# A minibinder against *Deinococcus* dihydroneopterin aldolase

The target is dihydroneopterin aldolase from *Deinococcus*: MTSRVVLEGLEFHARHGVYDTEAVLGARFVVDAELHYDFAGLPDDLARAVNYAAVYDAIRDEVTGRRHNLIEVLTDRIARRLLCDQPTLERVVVRVHKPFAPLPGVFRDVYAELELRQDTARA

The starting design is a 69-residue minibinder: GPKDNIPAAKLKKLTPVLQKTIKQTAEAGLDPEEVQRQKELLKAGKYKEAFAAIKAHAEEYERMINARQ

Predicted complex (target, then binder):
Amino acid sequence: MTSRVVLEGLEFHARHGVYDTEAVLGARFVVDAELHYDFAGLPDDLARAVNYAAVYDAIRDEVTGRRHNLIEVLTDRIARRLLCDQPTLERVVVRVHKPFAPLPGVFRDVYAELELRQDTARA
Amino acid sequence: GPKDNIPAAKLKKLTPVLQKTIKQTAEAGLDPEEVQRQKELLKAGKYKEAFAAIKAHAEEYERMINARQ
């Protein structure tokens, strides 16, 4: 049994995708990050908690940095980065949403989701 | 870097990207008259003109998103 903090609905403009028009126009991407670590009974001490500001900055850097063809790859890189930066984390669940993916039809959302544990991410 | 000079024939094939970009700026409430103009340009087969208009509007949308940060 574990506890979590969730950063939900982080919006960025970025250019991920396989098409030349995506590379020029960009789109809104949304990231959710579930930060799983045991904080039940944790003392009120900033040094023992996961640093949410650092998590946000890491996510922003990954999303707005190198362009990727696939949101699956971006999702994987974010998850691995968070576990690397925050060794206190036991696992993360990362979702990268591309609600304006260039698919025909009407839909609410498209996203990739990855759950990654700290012991698996340590390569 | 991103390609800025995309031929009209390729833009025609990539209309779903153009349409989703228009939908995105429309849902944000960004200049509805310009959104309608872009839709009309695509309907008329004026793909280069549509792309240029959509690109300029998408740059405004990018600034809006970044200003929220």

The site on the target has three main parts: a short helix from Asp20 to Leu25, strands carrying Glu11 to His13 and Ala27 to Arg28, and a loop from Pro99 to Phe107. The binder's N-terminal loop meets the short helix, its helix 1 runs from there to the target's loop, and its helix 3 reaches from the short helix to the strands.

All structures and binding effects here are model predictions, and experiments might show otherwise. Each trial places mutations in the binder and is compared with the parent, the best design up to that point.

## Helix 3 and the strand around target His13

The first trial puts tyrosine in place of Lys10 and glutamine in place of Ile65. The predicted consequence for complex formation is a large loss. Tyr10 touches target Asp20 but cannot form the lysine's salt bridge. Gln65 hydrogen-bonds to target His13 but leaves Phe12, which the isoleucine covers. Either change could be responsible.

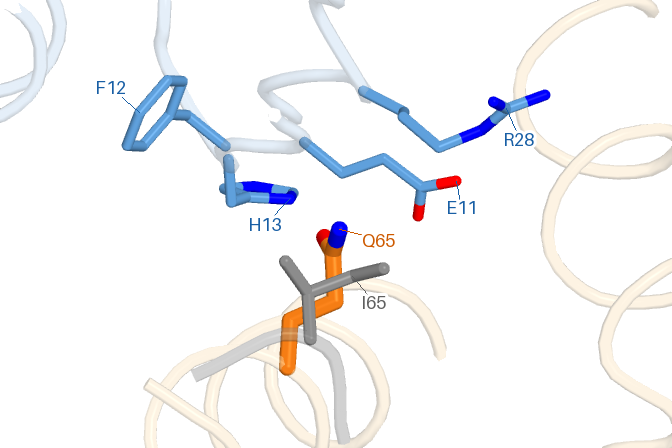
Glutamine in place of Ile65 near target Phe12 and His13, with the old side chain gray, the new one orange and target residues blue. In every panel, a dashed line is a polar contact in that particular model; the text goes by what most predictions agree on, which may be fewer bonds.

For the variant with methionine in place of Ile6 and valine in place of Ile65, predicted affinity is greatly decreased relative to the parent. Met6 still meets target Asp20 and Thr21, and Val65 still meets Phe12 and His13, so their own contacts do not explain the result. Elsewhere, binder Leu14 and Val17 lose target Tyr19, suggesting a shift of helix 1.

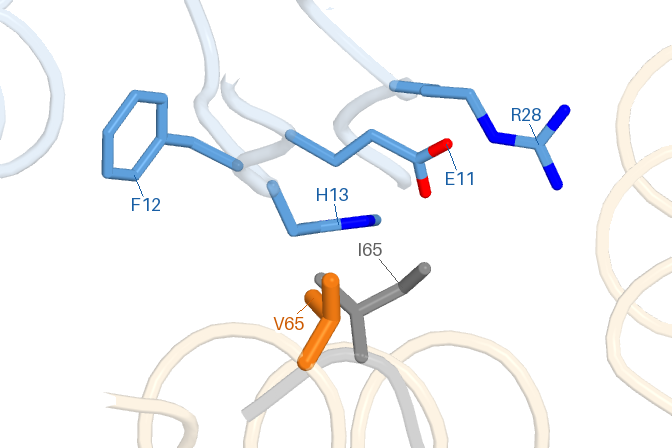
Valine in place of Ile65, beside target Phe12 and His13.

Arginine in place of Lys10, with aspartate in place of Ile65, lowers predicted binding. Arg10 preserves the salt bridge to target Asp20. Asp65 gives up the contacts with target Phe12 and His13 and brings a negative charge near Glu11, making it the likelier cause.

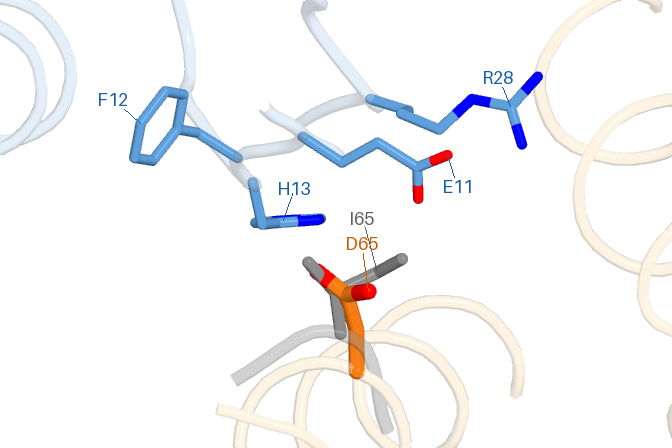
Aspartate in place of Ile65, with target Glu11, Phe12 and His13.

## Helix 1 and the N-terminal loop

When the binder receives tyrosine in place of Lys20 and lysine in place of Ala58, its predicted affinity falls sharply. In the parent, Lys20 lies against target Phe100 and Phe107 and hydrogen-bonds to the Gly105 backbone, while Ala58 grazes His13 and Leu25. The variant cannot be placed reliably on the target, so crowding by either larger side chain is only a conjecture.

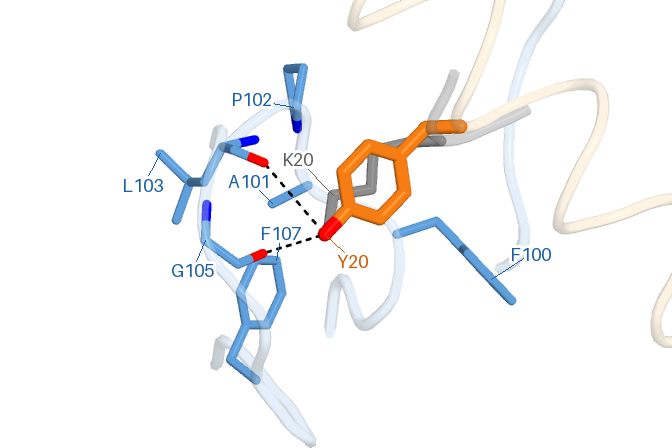
Tyrosine in place of Lys20, with target Phe100, Gly105 and Phe107.

In the mutant with glutamate in place of Leu14 and methionine in place of Ile54, predicted target binding is enhanced. Glu14 keeps the leucine's contacts with target Tyr19 and Thr21, and adds hydrogen bonds to the Asp20 and Thr21 backbone and the Thr21 side chain. The exposed amides at the start of a helix suit a carboxylate, which may outweigh repulsion from Asp20. Met54 meets target Leu25, as the isoleucine does. Both mutations are carried forward.

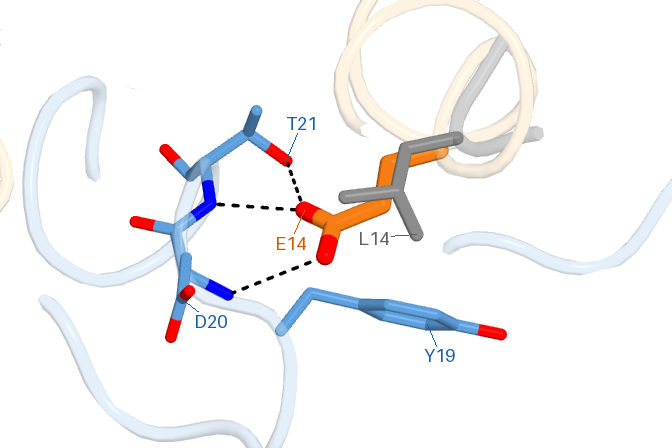
Glutamate in place of Leu14, beside target Tyr19, Asp20 and Thr21.

Proline in place of Lys3 and isoleucine in place of Phe51 make little predicted difference to complex formation. Pro3 exchanges a salt bridge with target Asp20 for nonpolar contact with Asp20 and Val24. Ile51 only brushes target Thr21, Val24 and Leu25, which the phenylalanine covers. New contacts, including binder Pro2 with target Val24, may compensate. The parent is retained.

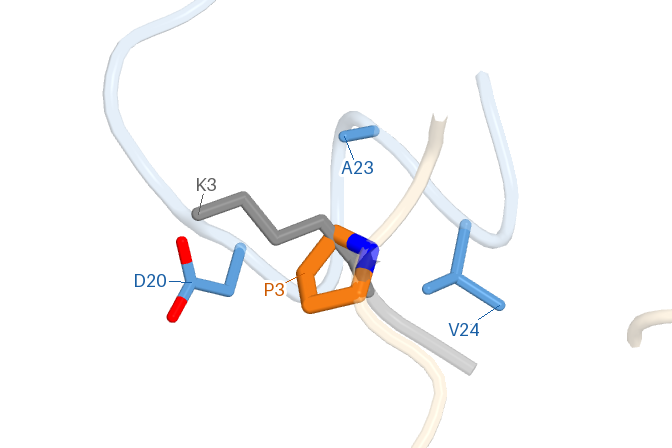
Proline in place of Lys3, near target Asp20 and Val24.

With arginine in place of Lys3 and leucine in place of Val17, predicted affinity is decreased relative to the parent. Arg3 keeps the salt bridge to target Asp20 but approaches the like charge of target Arg67. Leu17 meets the same target residues as the valine: Tyr19, Thr21, Glu22 and Pro102. Repulsion or a tighter fit at position 17 could account for the loss.

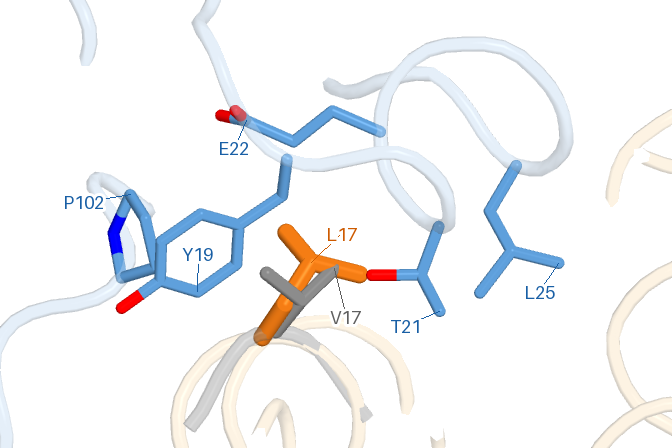
Leucine in place of Val17, among target Tyr19, Thr21, Glu22 and Pro102.

Leucine in place of Lys3, with glutamine in place of Glu14, keeps predicted binding steady. Leu3 trades the salt bridge for nonpolar contact with target Asp20, Ala23 and Val24. Gln14 retains the hydrogen bonds to target Thr21 and sheds both the repulsion from Asp20 and the bond to its backbone. These effects may cancel, and neither mutation is kept.

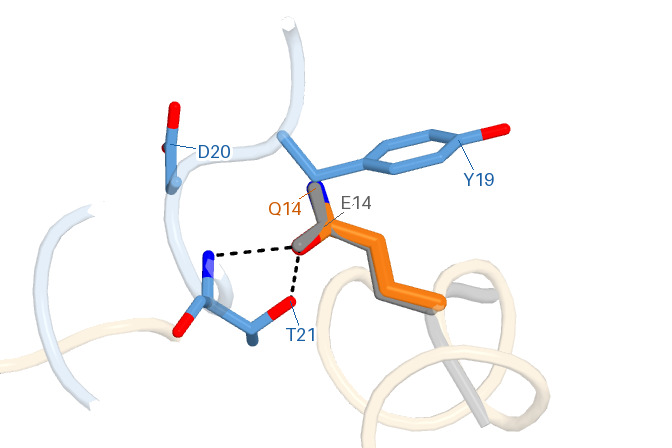
Glutamine in place of Glu14, beside target Tyr19, Asp20 and Thr21.

When alanine is put in place of Lys10 and leucine in place of Lys20, predicted affinity holds. Ala10 no longer reaches target Asp20. Leu20 rests on target Phe100 and Pro102, giving up Phe107 and the bond to Gly105. Neither lysine appears indispensable in this parent, which remains unchanged.

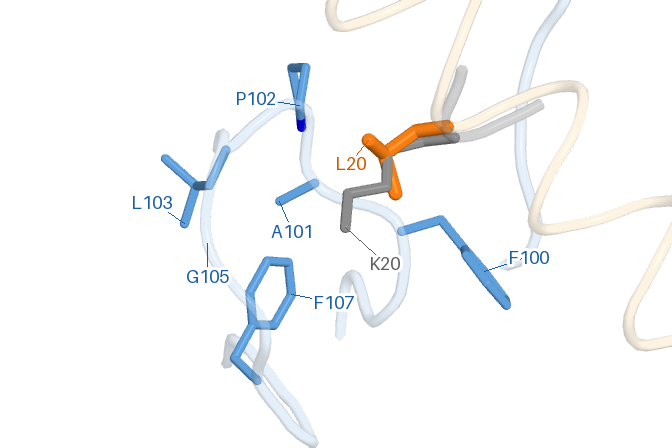
Leucine in place of Lys20, with target Phe100, Pro102 and Phe107.

In the mutant with serine in place of Lys3 and glutamate in place of Lys43, predicted binding is preserved. Ser3 loses target Asp20 and only skims Val24, while position 43, in helix 2, makes no lasting contact with either side chain. The Lys3 salt bridge again seems to contribute little, and the parent stands.

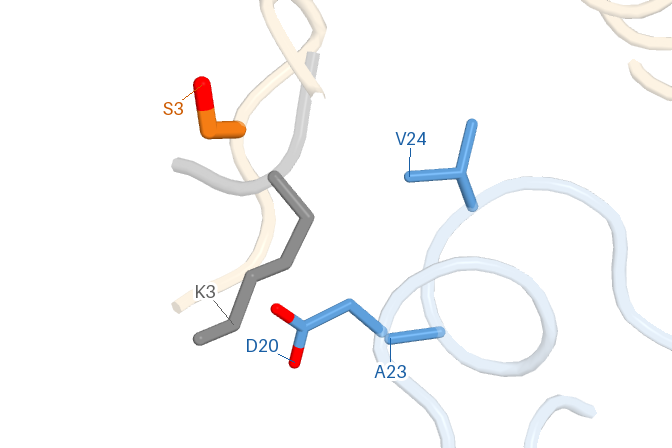
Serine in place of Lys3, near target Asp20 and Val24.

Leucine in place of Lys3, now with lysine in place of Ala56, brings a predicted gain in complex formation. Leu3 replaces the salt bridge with nonpolar contact on target Asp20 and Val24. Position 56, in helix 3, has no lasting target contact before or after. Because Leu3 gives no gain alongside Gln14, the contacts do not settle which mutation matters. Both pass into the new parent.

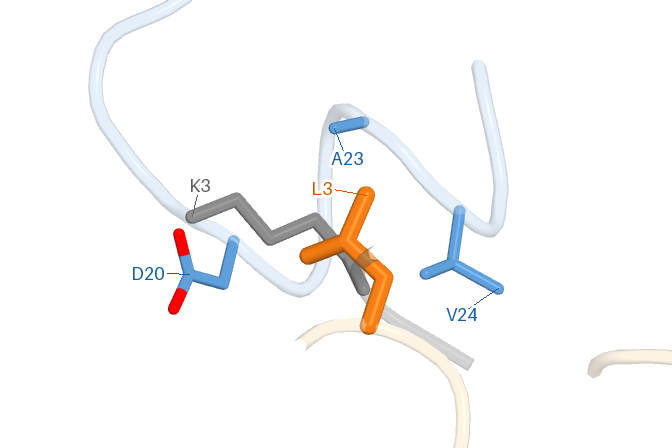
Leucine in place of Lys3, beside target Asp20 and Val24.

## The two helices across the target's strands and short helix

For the variant with phenylalanine in place of Gln24 and valine in place of Phe51, predicted affinity is greatly decreased. Phe24 keeps target Ala27 and Phe100 and adds His13 and Gly26, but its ring cannot reproduce the hydrogen bond to the Arg28 backbone. Val51 loses target Thr21 and scarcely reaches Val24 and Leu25. The earlier tolerance of Ile51 points toward position 24, although valine is smaller still.

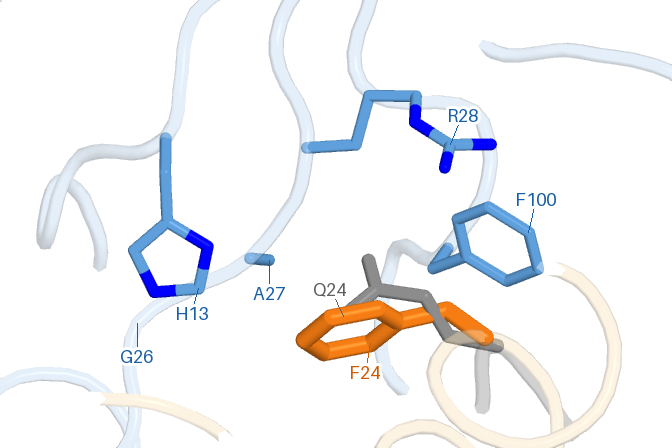
Phenylalanine in place of Gln24, with target His13, Ala27, Arg28 and Phe100.

Here alanine in place of Leu3 and tyrosine in place of Arg68 keep predicted binding about level. Ala3 leaves target Asp20 and just grazes Val24, and Tyr68 offers nothing to replace the salt bridge with target Glu11. Both ends of the binder appear tolerant, and the parent is retained.

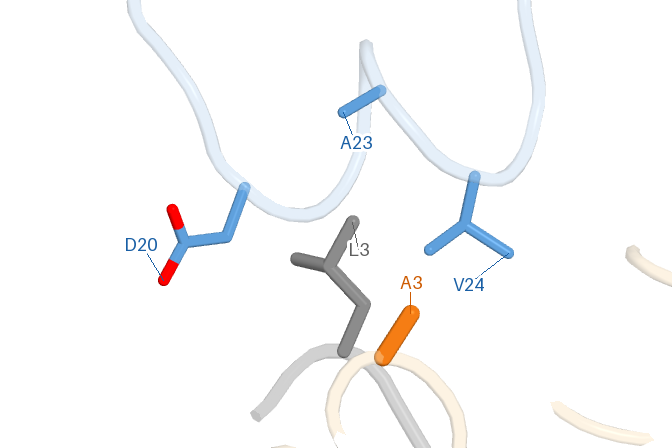
Alanine in place of Leu3, near target Asp20 and Val24.

With phenylalanine in place of Met54 and glutamate in place of Lys55, predicted affinity falls steeply. Phe54 meets target Leu25 more fully than the methionine now does, and Glu55 keeps the contact with Val24. However, binder Leu3 loses target Asp20, and binder Ile6 and Leu18 lose target Thr21. The bulky ring may displace the binder, or the reversed charge may suit this acidic helix poorly.

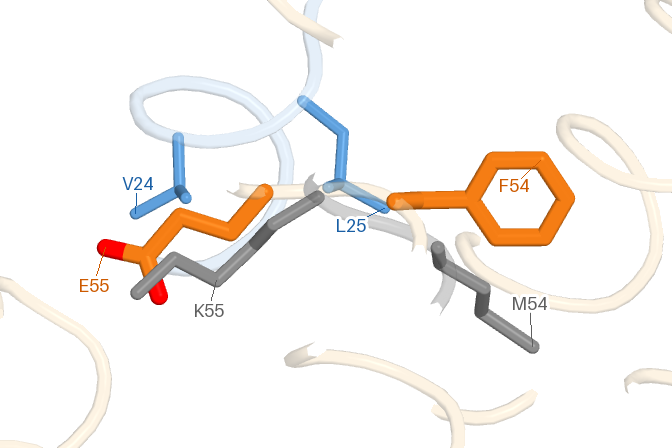
Phenylalanine in place of Met54 and glutamate in place of Lys55, beside target Val24 and Leu25.

In the mutant with aspartate in place of Glu14 and phenylalanine in place of Ile65, predicted binding is diminished. The shorter Asp14 keeps the hydrogen bonds to target Thr21 but misses the Asp20 backbone. Phe65 meets target Glu11 and Phe12, abandoning the isoleucine's contacts with His13 and Arg28. Either loss could contribute.

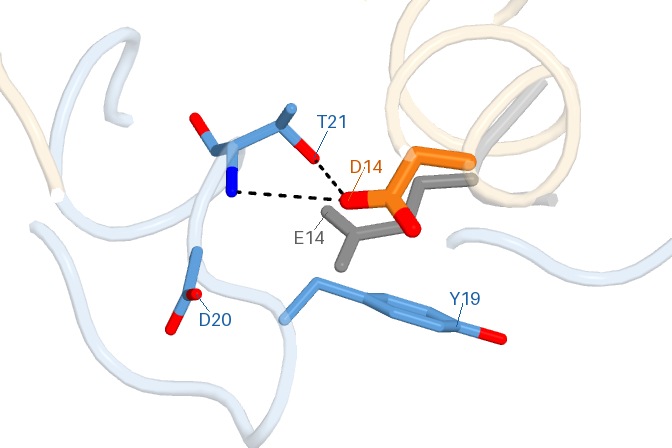
Aspartate in place of Glu14, beside target Tyr19, Asp20 and Thr21.

## Helix 1 between target Phe100 and Thr21

Glutamine in place of Lys20 and isoleucine in place of Met54 yield a predicted gain in complex formation. Gln20 stays against target Phe100 and Phe107, with its backbone partner now Leu103 instead of Gly105. A neutral amide may suit this nonpolar loop better than a charge. Ile54, the starting residue, restores firm contact with target Leu25, and binder Tyr61 gains a hydrogen bond to target Arg28. The contributions cannot be separated, and both mutations are carried forward.

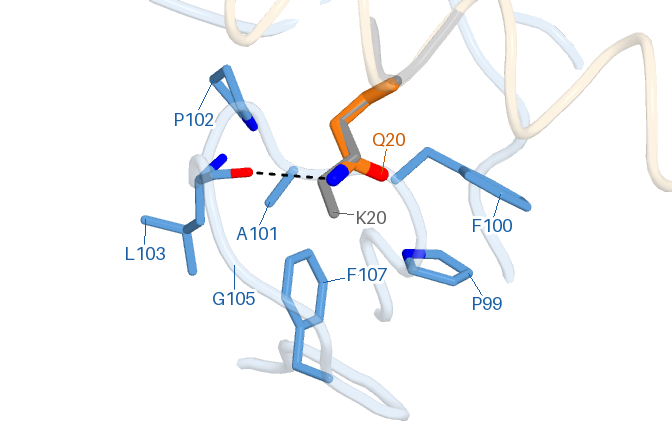
Glutamine in place of Lys20, with target Phe100, Leu103 and Phe107.

For the variant with threonine in place of Lys10 and aspartate in place of Glu14, predicted affinity matches the parent's. Thr10 loses the salt bridge to target Asp20, and Asp14 again keeps the bonds to Thr21 without reaching the Asp20 backbone. This tolerance suggests that Phe65 causes the earlier loss seen with Asp14. The parent stays.

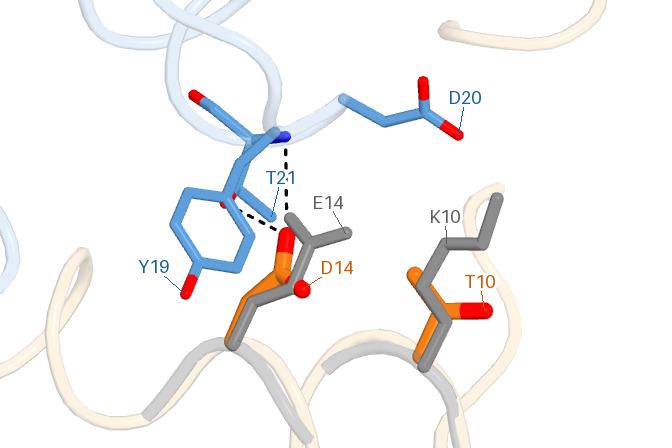
Aspartate in place of Glu14 and threonine in place of Lys10, near target Tyr19, Asp20 and Thr21.

Isoleucine in place of Leu11, with glutamate in place of Asn66, keeps predicted binding steady. Either side chain at position 11 only brushes target Thr21, and Glu66 loses a marginal contact with target His13. Both positions seem peripheral, and neither mutation is kept.

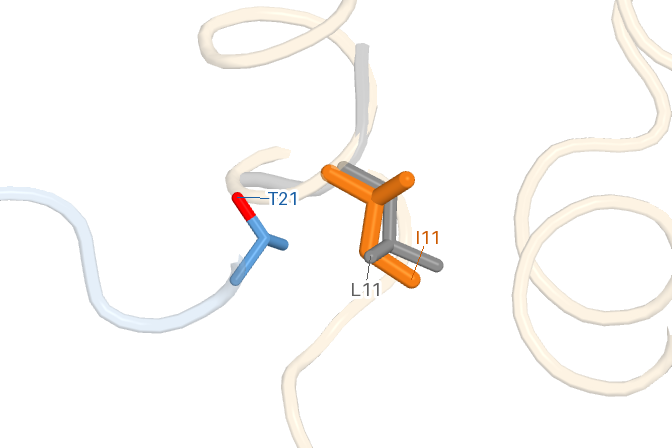
Isoleucine in place of Leu11, near target Thr21.

## The interface as a whole

The best design overall is the parent carrying Leu3, Glu14, Gln20 and Lys56, with position 54 returned to isoleucine: GPLDNIPAAKLKKETPVLQQTIKQTAEAGLDPEEVQRQKELLKAGKYKEAFAAIKKHAEEYERMINARQ

Its interface is modelled with confidence, and it is predicted to bind far better than the starting design.

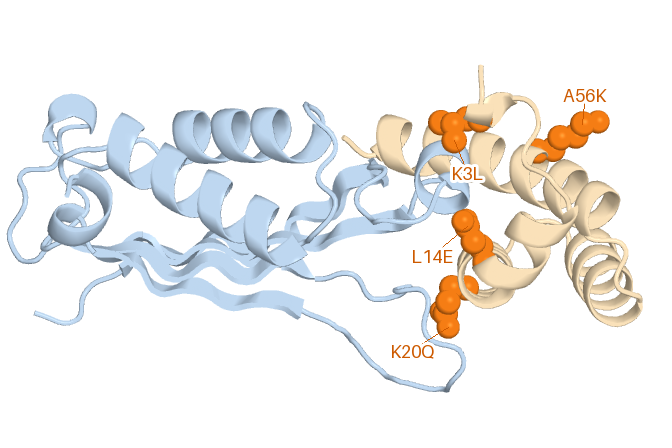
The final complex, with the target pale blue, the binder pale orange and side chains that differ from the start as orange spheres.

Against this target, the predictions favor hydrogen bonds to exposed backbone, set among nonpolar contacts. Binder position 14 suits a polar side chain that bonds to target Thr21: glutamate, with glutamine and aspartate apparently tolerated. Glutamine is favored at position 20, against the target's Phe100 loop, and at position 24, where it reaches the Arg28 backbone. Binder Val17, Phe51 and Ile54 cover the target's short helix, and Ile65 covers target Phe12 and His13. Every replacement of Ile65 accompanies a predicted loss, though always with a second mutation.

The salt bridges from binder positions 3, 10 and 68 appear dispensable. The predictions argue against a negative charge near target Glu11 and, with the caution that paired mutations require, against new aromatic rings at binder positions 10, 20, 24, 54 and 65, larger side chains at 17 and 58, and glutamate at 55.